The target is a DUF2158 domain-containing protein from Adhaeribacter rhizoryzae.

Target sequence: MLPCYYLPSSTALNFLLTNFYFKNMPKNFKTGDSVILKSGNKMMTVDYLTKTGLYNCRWYEGMALKEATFNPEDLLLKNRKHG

Starting antibody Fv, with heavy (HC) and light (LC) chains each numbered sequentially: VH: QVQLTESGPGLVAPSQSLSITCTVSGFSLKDYYMHWVRQPPGKGLEWLVVIDTDGDPLYNSALKSRLSISKDNSKSQVFLKMNSLQTDDTAMYYCARLSPRNYWGQGTTLTVSS VL: DIELTQSPATLSVTPGDSVSLSCRASQSIKIGLHWYQQKSHESPRLLIKYASELASGIPSRFSGSGSGTDFTLSINSVETEDFGMYFCQQANKNAYTFGGGTKLEIK

The predicted pose of the binder on its target:
Amino acid sequence: MLPCYYLPSSTALNFLLTNFYFKNMPKNFKTGDSVILKSGNKMMTVDYLTKTGLYNCRWYEGMALKEATFNPEDLLLKNRKHG
Amino acid sequence: QVQLTESGPGLVAPSQSLSITCTVSGFSLKDYYMHWVRQPPGKGLEWLVVIDTDGDPLYNSALKSRLSISKDNSKSQVFLKMNSLQTDDTAMYYCARLSPRNYWGQGTTLTVSS
Amino acid sequence: DIELTQSPATLSVTPGDSVSLSCRASQSIKIGLHWYQQKSHESPRLLIKYASELASGIPSRFSGSGSGTDFTLSINSVETEDFGMYFCQQANKNAYTFGGGTKLEIK
């Protein structure tokens, strides 16, 4: 019933279409994003998308820098660092 | 819904080349990484190659000299070629989308026999 | 290069038994070990992610444990539908690697 009286503005329409496609597209993370594994609580920083289609992520354990690759399906965005 | 379907020649003579095609539906091929994995009869899985969204490949280093992958986004097809076939290349060949979600085709059997 | 060694090669059991399958990595992969099931004439099916997380729709009789180099898939009270092949798998920036597999068969 909502669409029967107004069309969204062009900006609002673009936002709605973008959000619809984003929900149906692969998860996209950016360099510097703070993420966690869905099954864990360790905060990690996204480094880059690898040639195998996984995201390389980095984190610290004490002073040691650790890294590993993760399937985007298994990550949750916690904070996006704006470039 | 996501579907992957492999097709290939079935039987090929030794020293010849394999050409197999993966046809996908339910997603836009341009947005996803695609893989080929093979399985000899009664044996384990062997990853062969991935092709990224730009069409750039990363091959299993042990097979790199014999493999070639390409794709046609407009036809929703991924193509695998393998040269210099020998009998131990006999296997089920799968295409798969392994990231973000895991989807496999049903596979196509290749038999390399005189 | 990462190698994954699965043992035993074959495990013969009666339905209702509880079993454990082993996978050892040639170097630490932390929790980056995944398990697949493959029934006869079917494509592989993802069971366990990141050593211990059940994939969507997987029964709770399956569980995984381990980190570093030594990993275990456990099946509590094997059902007839569970017979088949089990593969461990890891992926990094260079490759996907599968273990050689363990065949779970009826005794």
């Amino acid at each position: 019933m909502l669409p029967c009286y107004y069309l969204p503005s062009s900006t609002a329409l673009n936002f709605l279409l973008t959000n619809f496609y984003f929900k149906n597209m692969p998860k996209n993370f950016k360099t510097g994003d703070s993420v966690i594994l869905k099954s864990g609580n360790k905060m990690m920083t996204v480094d880059y998308l690898t040639k195998t289609g996984l995201y390389n992520c980095r984190w610290y354990e004490g002073m040691a820098l650790k890294e590993a690759t993760f399937n985007p399906e298994d990550l949750l965005l916690k904070n996006r660092k704006h470039g | 819904q996501v579907q992957l379907t492999e097709s290939g020649p079935g039987l090929v003579a030794p020293s010849q080349s394999l050409s197999i095609t993966c046809t996908v539906s339910g997603f836009s091929l341009k947005d996803y990484y695609m893989h080929w994995v093979r399985q000899p009869p009664g044996k384990g899985l062997e990853w062969l190659v991935v092709i990224d969204t730009d069409g750039d490949p990363l091959y299993n280093s042990a097979l790199k000299s014999r493999l070639s992958i390409s794709k046609d986004n407009s036809k929703s097809q991924v193509f695998l070629k393998m040269n210099s076939l020998q009998t131990d290349d006999t296997a089920m060949y799968y295409c798969a989308r392994l990231s973000p979600r895991n989807y496999w085709g049903q596979g196509t059997t290749l038999t390399v026999s005189s | 290069d990462i190698e994954l060694t699965q043992s035993p090669a074959t495990l013969s059991v009666t339905p209702g038994d509880s079993v454990s399958l082993s996978c050892r990595a040639s170097q630490s992969i932390k929790i980056g070990l995944h398990w697949y099931q493959q029934k006869s004439h079917e494509s592989p099916r993802l069971l366990i992610k990141y050593a211990s997380e059940l994939a969507s729709g997987i029964p709770s009789r399956f569980s995984g444990s381990g980190s570093g180099t030594d990993f275990t898939l456990s099946i509590n009270s094997v059902e007839t539908e569970d017979f088949g092949m089990y593969f461990c798998q890891q992926a990094n920036k260079n490759a996907y690697t599968f273990g050689g597999g363990t065949k779970l068969e009826i005794k």

All structures and binding effects are computed predictions, not measurements.

## Step 1: LC 92 and 96

LC Asn92Tyr and LC Tyr96Asn replace two CDR-L3 residues that meet target Thr52, Asn92 through a backbone hydrogen bond and Tyr96 through packing. Once they are introduced, the predicted interaction weakens. No reliable pose emerges, so the cause is unclear, and the starting design remains the baseline.

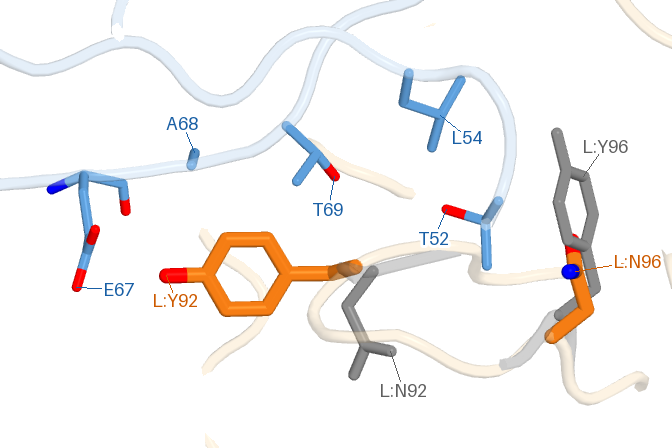
LC Asn92Tyr and Tyr96Asn are overlaid on the baseline pose near target Thr52, Leu54 and Thr69, with old side chains gray, new ones orange and target residues blue. Here and below, any dashes link polar atoms that lie close in one sampled model; the text goes by what most predictions agree on, which may be fewer bonds.

## Step 2: HC 101 and LC 53

HC Arg101His removes a salt bridge to target Glu73. LC Glu53Ile replaces a residue that hydrogen-bonds to target Ser39 but lies near the like-charged Asp74. The outcome is a predicted gain in binding, and both are kept. His101 still touches Glu73, while Ile53 rests against target Leu37 and Ser39. Relieved repulsion and added nonpolar contact may outweigh the lost polar bonds.

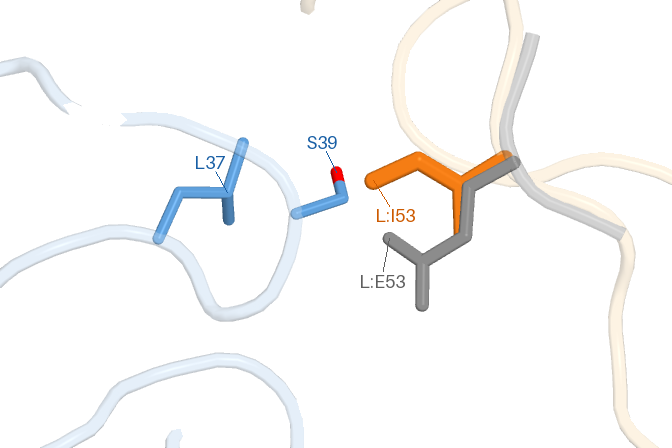
LC Glu53Ile is shown with target Leu37 and Ser39.

## Step 3: HC 100 and LC 50

HC Pro100Asn alters a CDR-H3 residue that touches target Pro26 and Glu73 and hydrogen-bonds through its backbone to Asn71. LC Tyr50His replaces a CDR-L2 ring that contacts target Leu37, Phe70 and Asp74 and hydrogen-bonds to Asp74 and the Asn71 backbone. The pair is flagged for a large predicted affinity loss and is dropped. No dependable pose results; histidine may fall short of tyrosine's partners, although either substitution could be responsible.

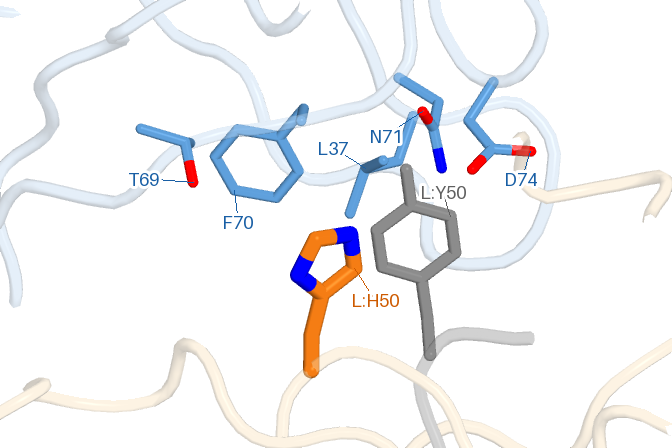
LC Tyr50His is shown with target Leu37, Phe70, Asn71 and Asp74.

## Step 4: LC 93

LC Lys93Leu changes a CDR-L3 residue lying against target Thr50. If the binder takes it on, engagement is expected to be impaired, so the baseline stands. Leu93 reaches target Tyr48, Thr50 and Asn56, and LC Tyr96 gains a hydrogen bond to the target Thr52 backbone. These added contacts do not explain the loss.

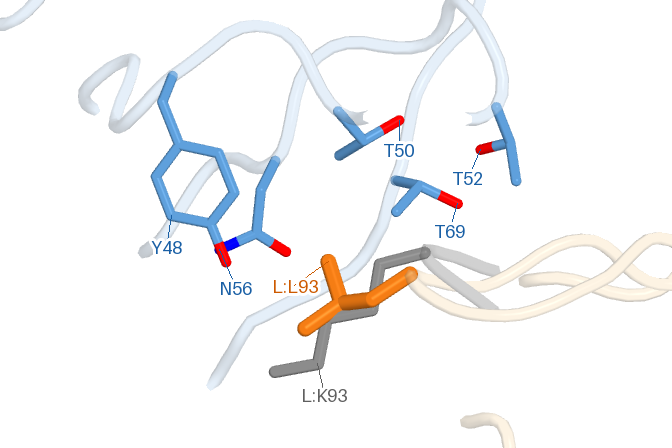
LC Lys93Leu is shown with target Tyr48, Thr50 and Asn56.

## Step 5: HC 26 and LC 50

HC Gly26Tyr enlarges a CDR-H1 residue with no persistent target contact, while LC Tyr50Phe removes the hydroxyl from the ring beside target Asn71 and Asp74. Once both are introduced, the modelled interaction weakens sharply, and neither is kept. The pose is uncertain. Loss of the hydroxyl's hydrogen bonding is a plausible cause, but replacing glycine could also strain CDR-H1.

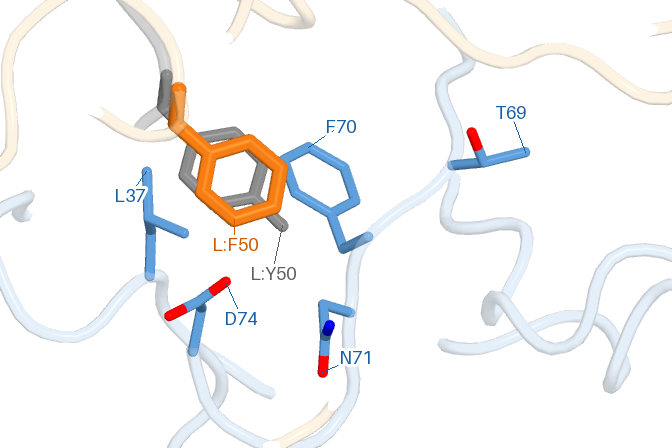
LC Tyr50Phe is overlaid on the baseline pose near target Phe70, Asn71 and Asp74.

## Step 6: HC 58 and LC 50

HC Leu58Tyr alters a CDR-H2 contact with target Lys51, and LC Tyr50Trp enlarges the ring against target Leu37, Phe70 and Asp74. The outcome is a large predicted loss of binding, and the pair is discarded. The binder cannot be placed reliably, perhaps because tryptophan cannot reproduce tyrosine's hydrogen-bond geometry.

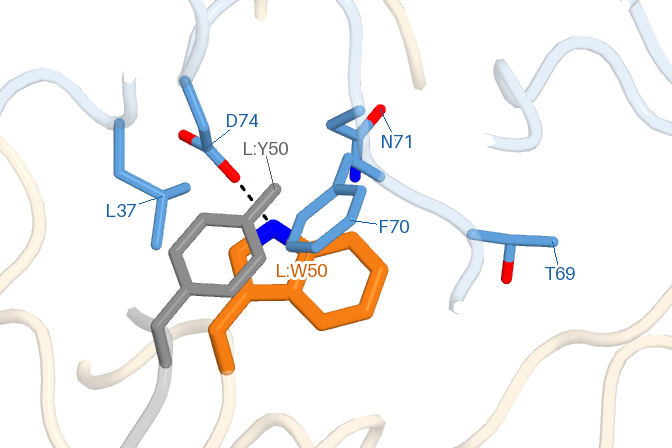
LC Tyr50Trp is shown with target Leu37, Phe70, Asn71 and Asp74.

## Step 7: LC 32 and 94

LC Gly32Asn adds a side chain at a CDR-L1 position without lasting target contact, and LC Asn94Asp changes a residue that grazes target Thr52. The pair is flagged for a predicted affinity gain and enters the baseline. Asn32 hydrogen-bonds to the backbone of target Thr69, while Asp94 still only grazes Thr52. The new bond to this strand may help, though the two effects are not separated.

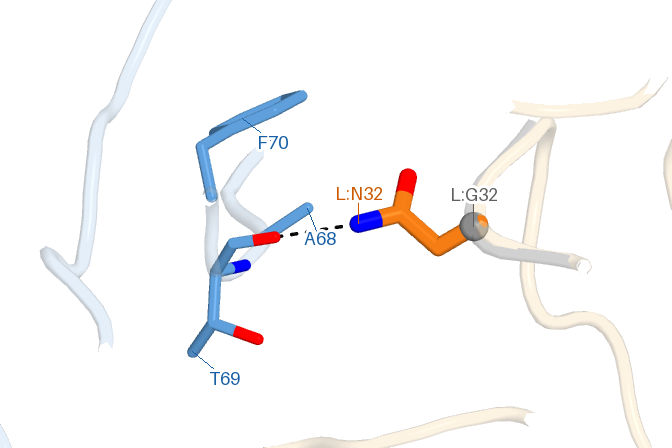
LC Gly32Asn is shown with target Ala68, Thr69 and Phe70.

## Step 8: LC 91

LC Ala91Thr enlarges a CDR-L3 residue whose backbone hydrogen-bonds to target Thr69. With this substitution, engagement is expected to be enhanced, and it is retained. Thr91 now meets target Leu54, HC Val50 reaches Thr52, and LC Ile31 and Asn32 reach Ala68. Position 91 loses its bond, as does LC Asn92, while LC Tyr50 leaves target Leu37 and LC Lys93 leaves Thr50. The branched side chain probably fills space and slightly reseats the interface.

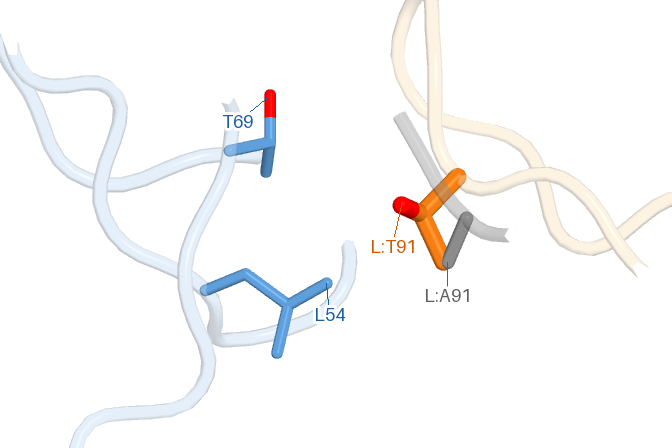
LC Ala91Thr is shown with target Leu54 and Thr69.

## Step 9: HC 31 and 58, LC 50

HC Asp31Leu, HC Leu58Val and LC Tyr50Lys replace, respectively, a faint contact with target Pro26, a contact with Lys51, and the ring bonded to Asn71 and Asp74. Once they are introduced, the predicted interaction weakens greatly, and all are dropped. No trustworthy pose is found. Lysine could in principle pair with Asp74, but it lacks a flat ring to set against Phe70.

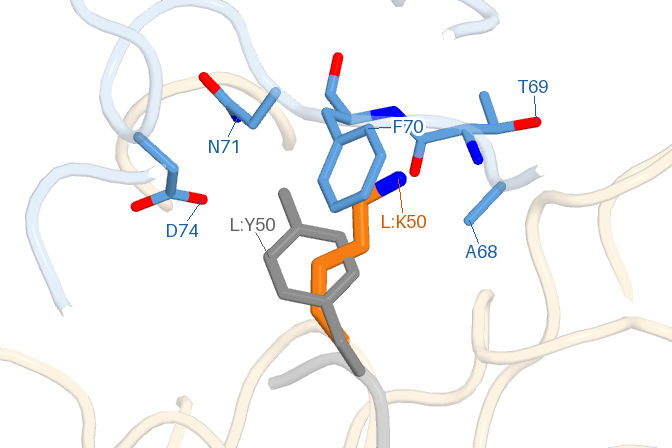
LC Tyr50Lys is overlaid on the baseline pose near target Phe70, Asn71 and Asp74.

## Step 10: LC 50 and 95

LC Tyr50Trp again replaces the ring beside target Phe70 and Asp74, now with LC Ala95Val, at a position that brushes target Thr52. The outcome is a large computed loss of binding, leaving the baseline unchanged. The pose is again unresolved. A similar result with a different partner substitution casts suspicion on tryptophan.

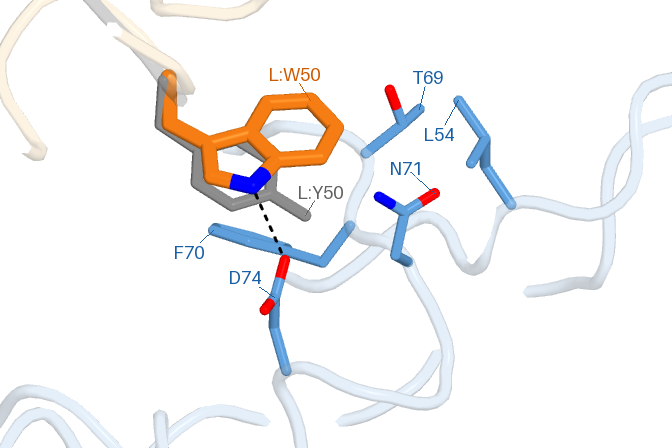
LC Tyr50Trp is shown with target Thr69, Phe70, Asn71 and Asp74.

## Step 11: HC 100 and LC 92

HC Pro100Gly removes a ring that touches target Glu73, at a residue whose backbone bonds to Asn71. LC Asn92Arg lengthens a residue that now has no stable contact. The pair is flagged for a predicted affinity gain and is carried forward. Gly100 keeps the Asn71 bond, while Arg92 hydrogen-bonds to target Asn56 and forms a salt bridge with Glu67. LC Asn32 and Thr91 gain bonds to target Thr69, although HC Ser99 and LC Asp94 lose theirs to the Gly53 and Lys51 backbones. Arginine's reach and charge plausibly contribute.

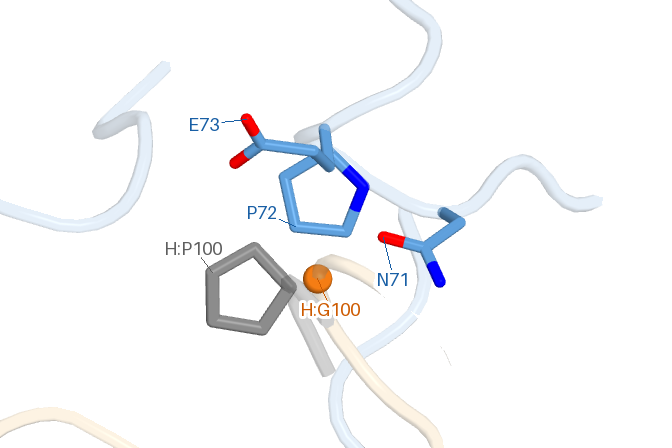
HC Pro100Gly is shown with target Asn71, Pro72 and Glu73.

## Step 12: HC 33 and LC 92

HC Tyr33Leu replaces a CDR-H1 ring lying on target Thr52 and Gly53, and LC Arg92Met removes the link to target Asn56 and Glu67. If the binder takes on both, engagement is expected to be severely impaired, so neither is kept. Leu33 retains only Gly53, Met92 just skims target Thr69, and HC Gly100 loses its Asn71 bond. New contacts from HC Leu58 and LC Tyr96 apparently cannot offset the lost ring and charge.

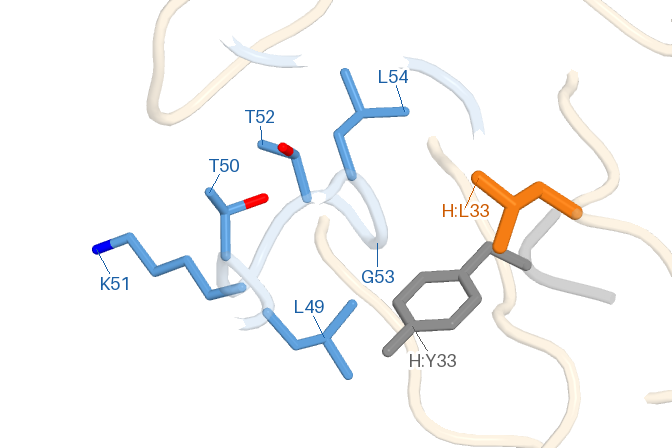
HC Tyr33Leu is shown with target Lys51, Thr52 and Gly53.

## Step 13: LC 50

LC Tyr50Arg alone replaces the ring that contacts target Phe70 and bonds to Asn71 and Asp74. Once it is introduced, the modelled interaction weakens markedly, and tyrosine stays. No credible pose remains, suggesting that a positive charge near Asp74 cannot replace the ring and hydroxyl.

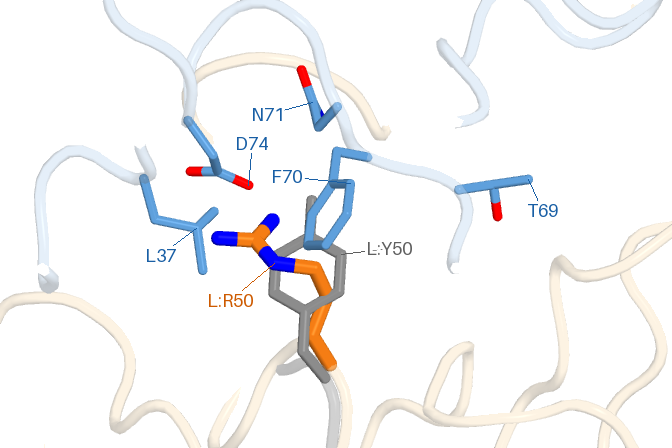
LC Tyr50Arg is overlaid on the baseline pose near target Phe70, Asn71 and Asp74.

## Step 14: HC 33 and 99, LC 30

HC Tyr33Ser shrinks the residue on target Thr52 and Gly53, HC Ser99His enlarges one that grazes Asn71, and LC Lys30His alters a contact with Glu67. The outcome is a predicted loss of binding, and the baseline holds. His99 reaches target Asn71, Pro72 and Glu73, and His30 still meets Glu67. However, Ser33 only brushes Thr52, and LC Arg92 loses its packing against Glu67. As in step 12, removing the ring may be costly.

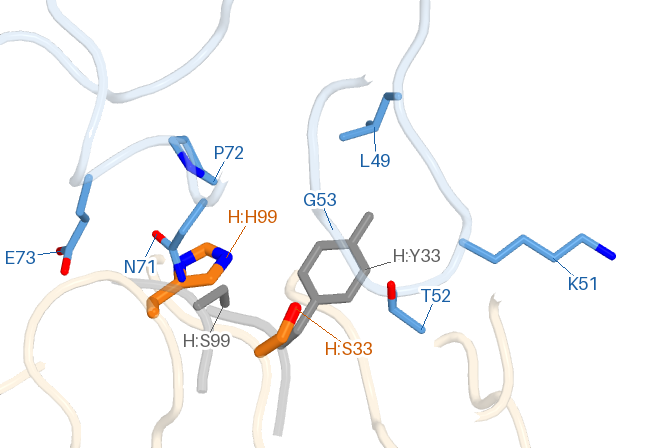
HC Ser99His and Tyr33Ser are shown with target Thr52, Gly53, Asn71, Pro72 and Glu73.

## Step 15: LC 50

LC Tyr50Gly deletes the side chain that meets target Phe70, Asn71 and Asp74. It is flagged for a large predicted affinity loss and is not kept. The binder has no well-defined placement, consistent with tyrosine anchoring the interface through both packing and hydrogen bonds.

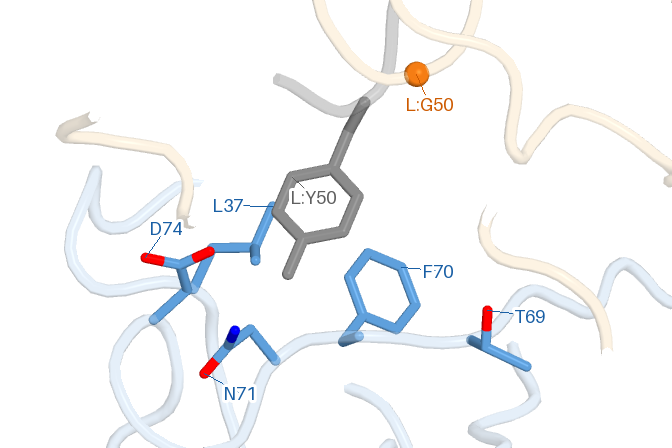
LC Tyr50Gly is shown with target Phe70, Asn71 and Asp74.

## Step 16: HC 58 and 101, LC 96

HC Leu58His, HC His101Pro and LC Tyr96Leu change residues that touch target Lys51, graze Glu73 and rest on Thr52, respectively. With all three, engagement is expected to be enhanced, and they join the baseline. Each new residue contacts the same partner, Pro101 more fully than histidine. HC Tyr33, His35 and Ser99 gain contacts with target Lys51, Thr52 and Gly53, respectively, while LC Arg92 loses its salt bridge. A closer fit around this target loop may explain the gain, which cannot be assigned to one substitution.

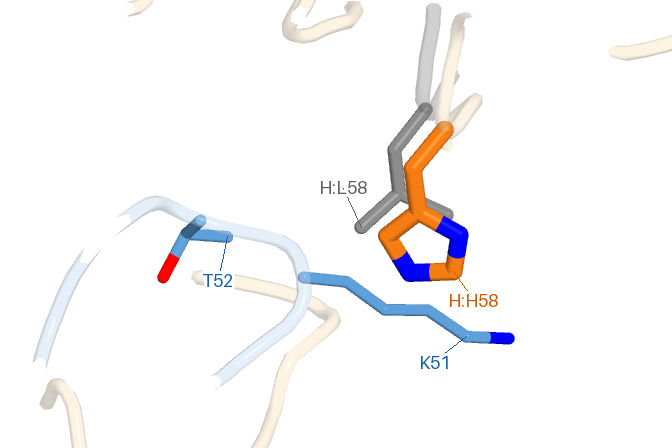
HC Leu58His is shown with target Lys51 and Thr52.

## Final design and target preferences

The best design combines steps 2, 7, 8, 11 and 16. It has a confidently modelled interface and is predicted to bind far better than the start.

Final sequence: VH: QVQLTESGPGLVAPSQSLSITCTVSGFSLKDYYMHWVRQPPGKGLEWLVVIDTDGDPHYNSALKSRLSISKDNSKSQVFLKMNSLQTDDTAMYYCARLSGPNYWGQGTTLTVSS VL: DIELTQSPATLSVTPGDSVSLSCRASQSIKINLHWYQQKSHESPRLLIKYASILASGIPSRFSGSGSGTDFTLSINSVETEDFGMYFCQQTRKDALTFGGGTKLEIK

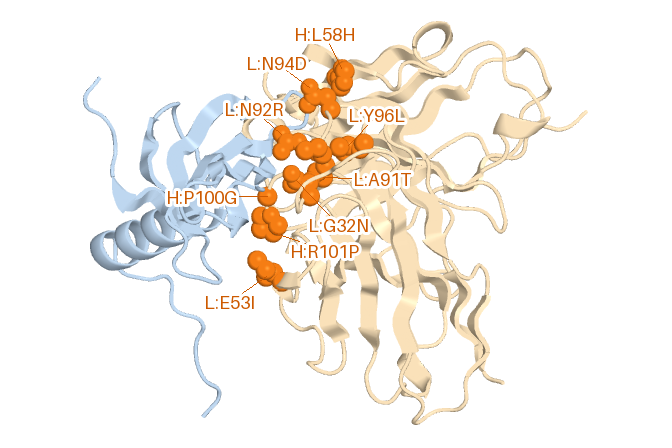
The final complex is shown with the target pale blue, the binder pale orange and side chains that differ from the start as orange spheres.

The predictions most clearly favor tyrosine at LC 50, with its ring against target Phe70 and hydrogen bonds to Asn71 and Asp74, alongside the salt bridge from LC Lys49 to Asp74. Target Thr69 suits compact polar partners, LC Asn32 and Thr91, the latter also touching Leu54. Target Glu67 appears to suit positive side chains, LC Lys30 and Arg92. The target loop from Lys51 to Gly53 is covered by the HC Tyr33 ring, with HC His58 and LC Leu96 alongside, while the backbones of HC Leu98 and Gly100 hold target Asn71.

The predictions argue against replacing LC Tyr50 or putting leucine at LC 93. Less certainly, because these substitutions came in combination, they disfavor shrinking HC Tyr33, removing the charge at LC 92, and leaving an acidic residue at LC 53 near target Asp74.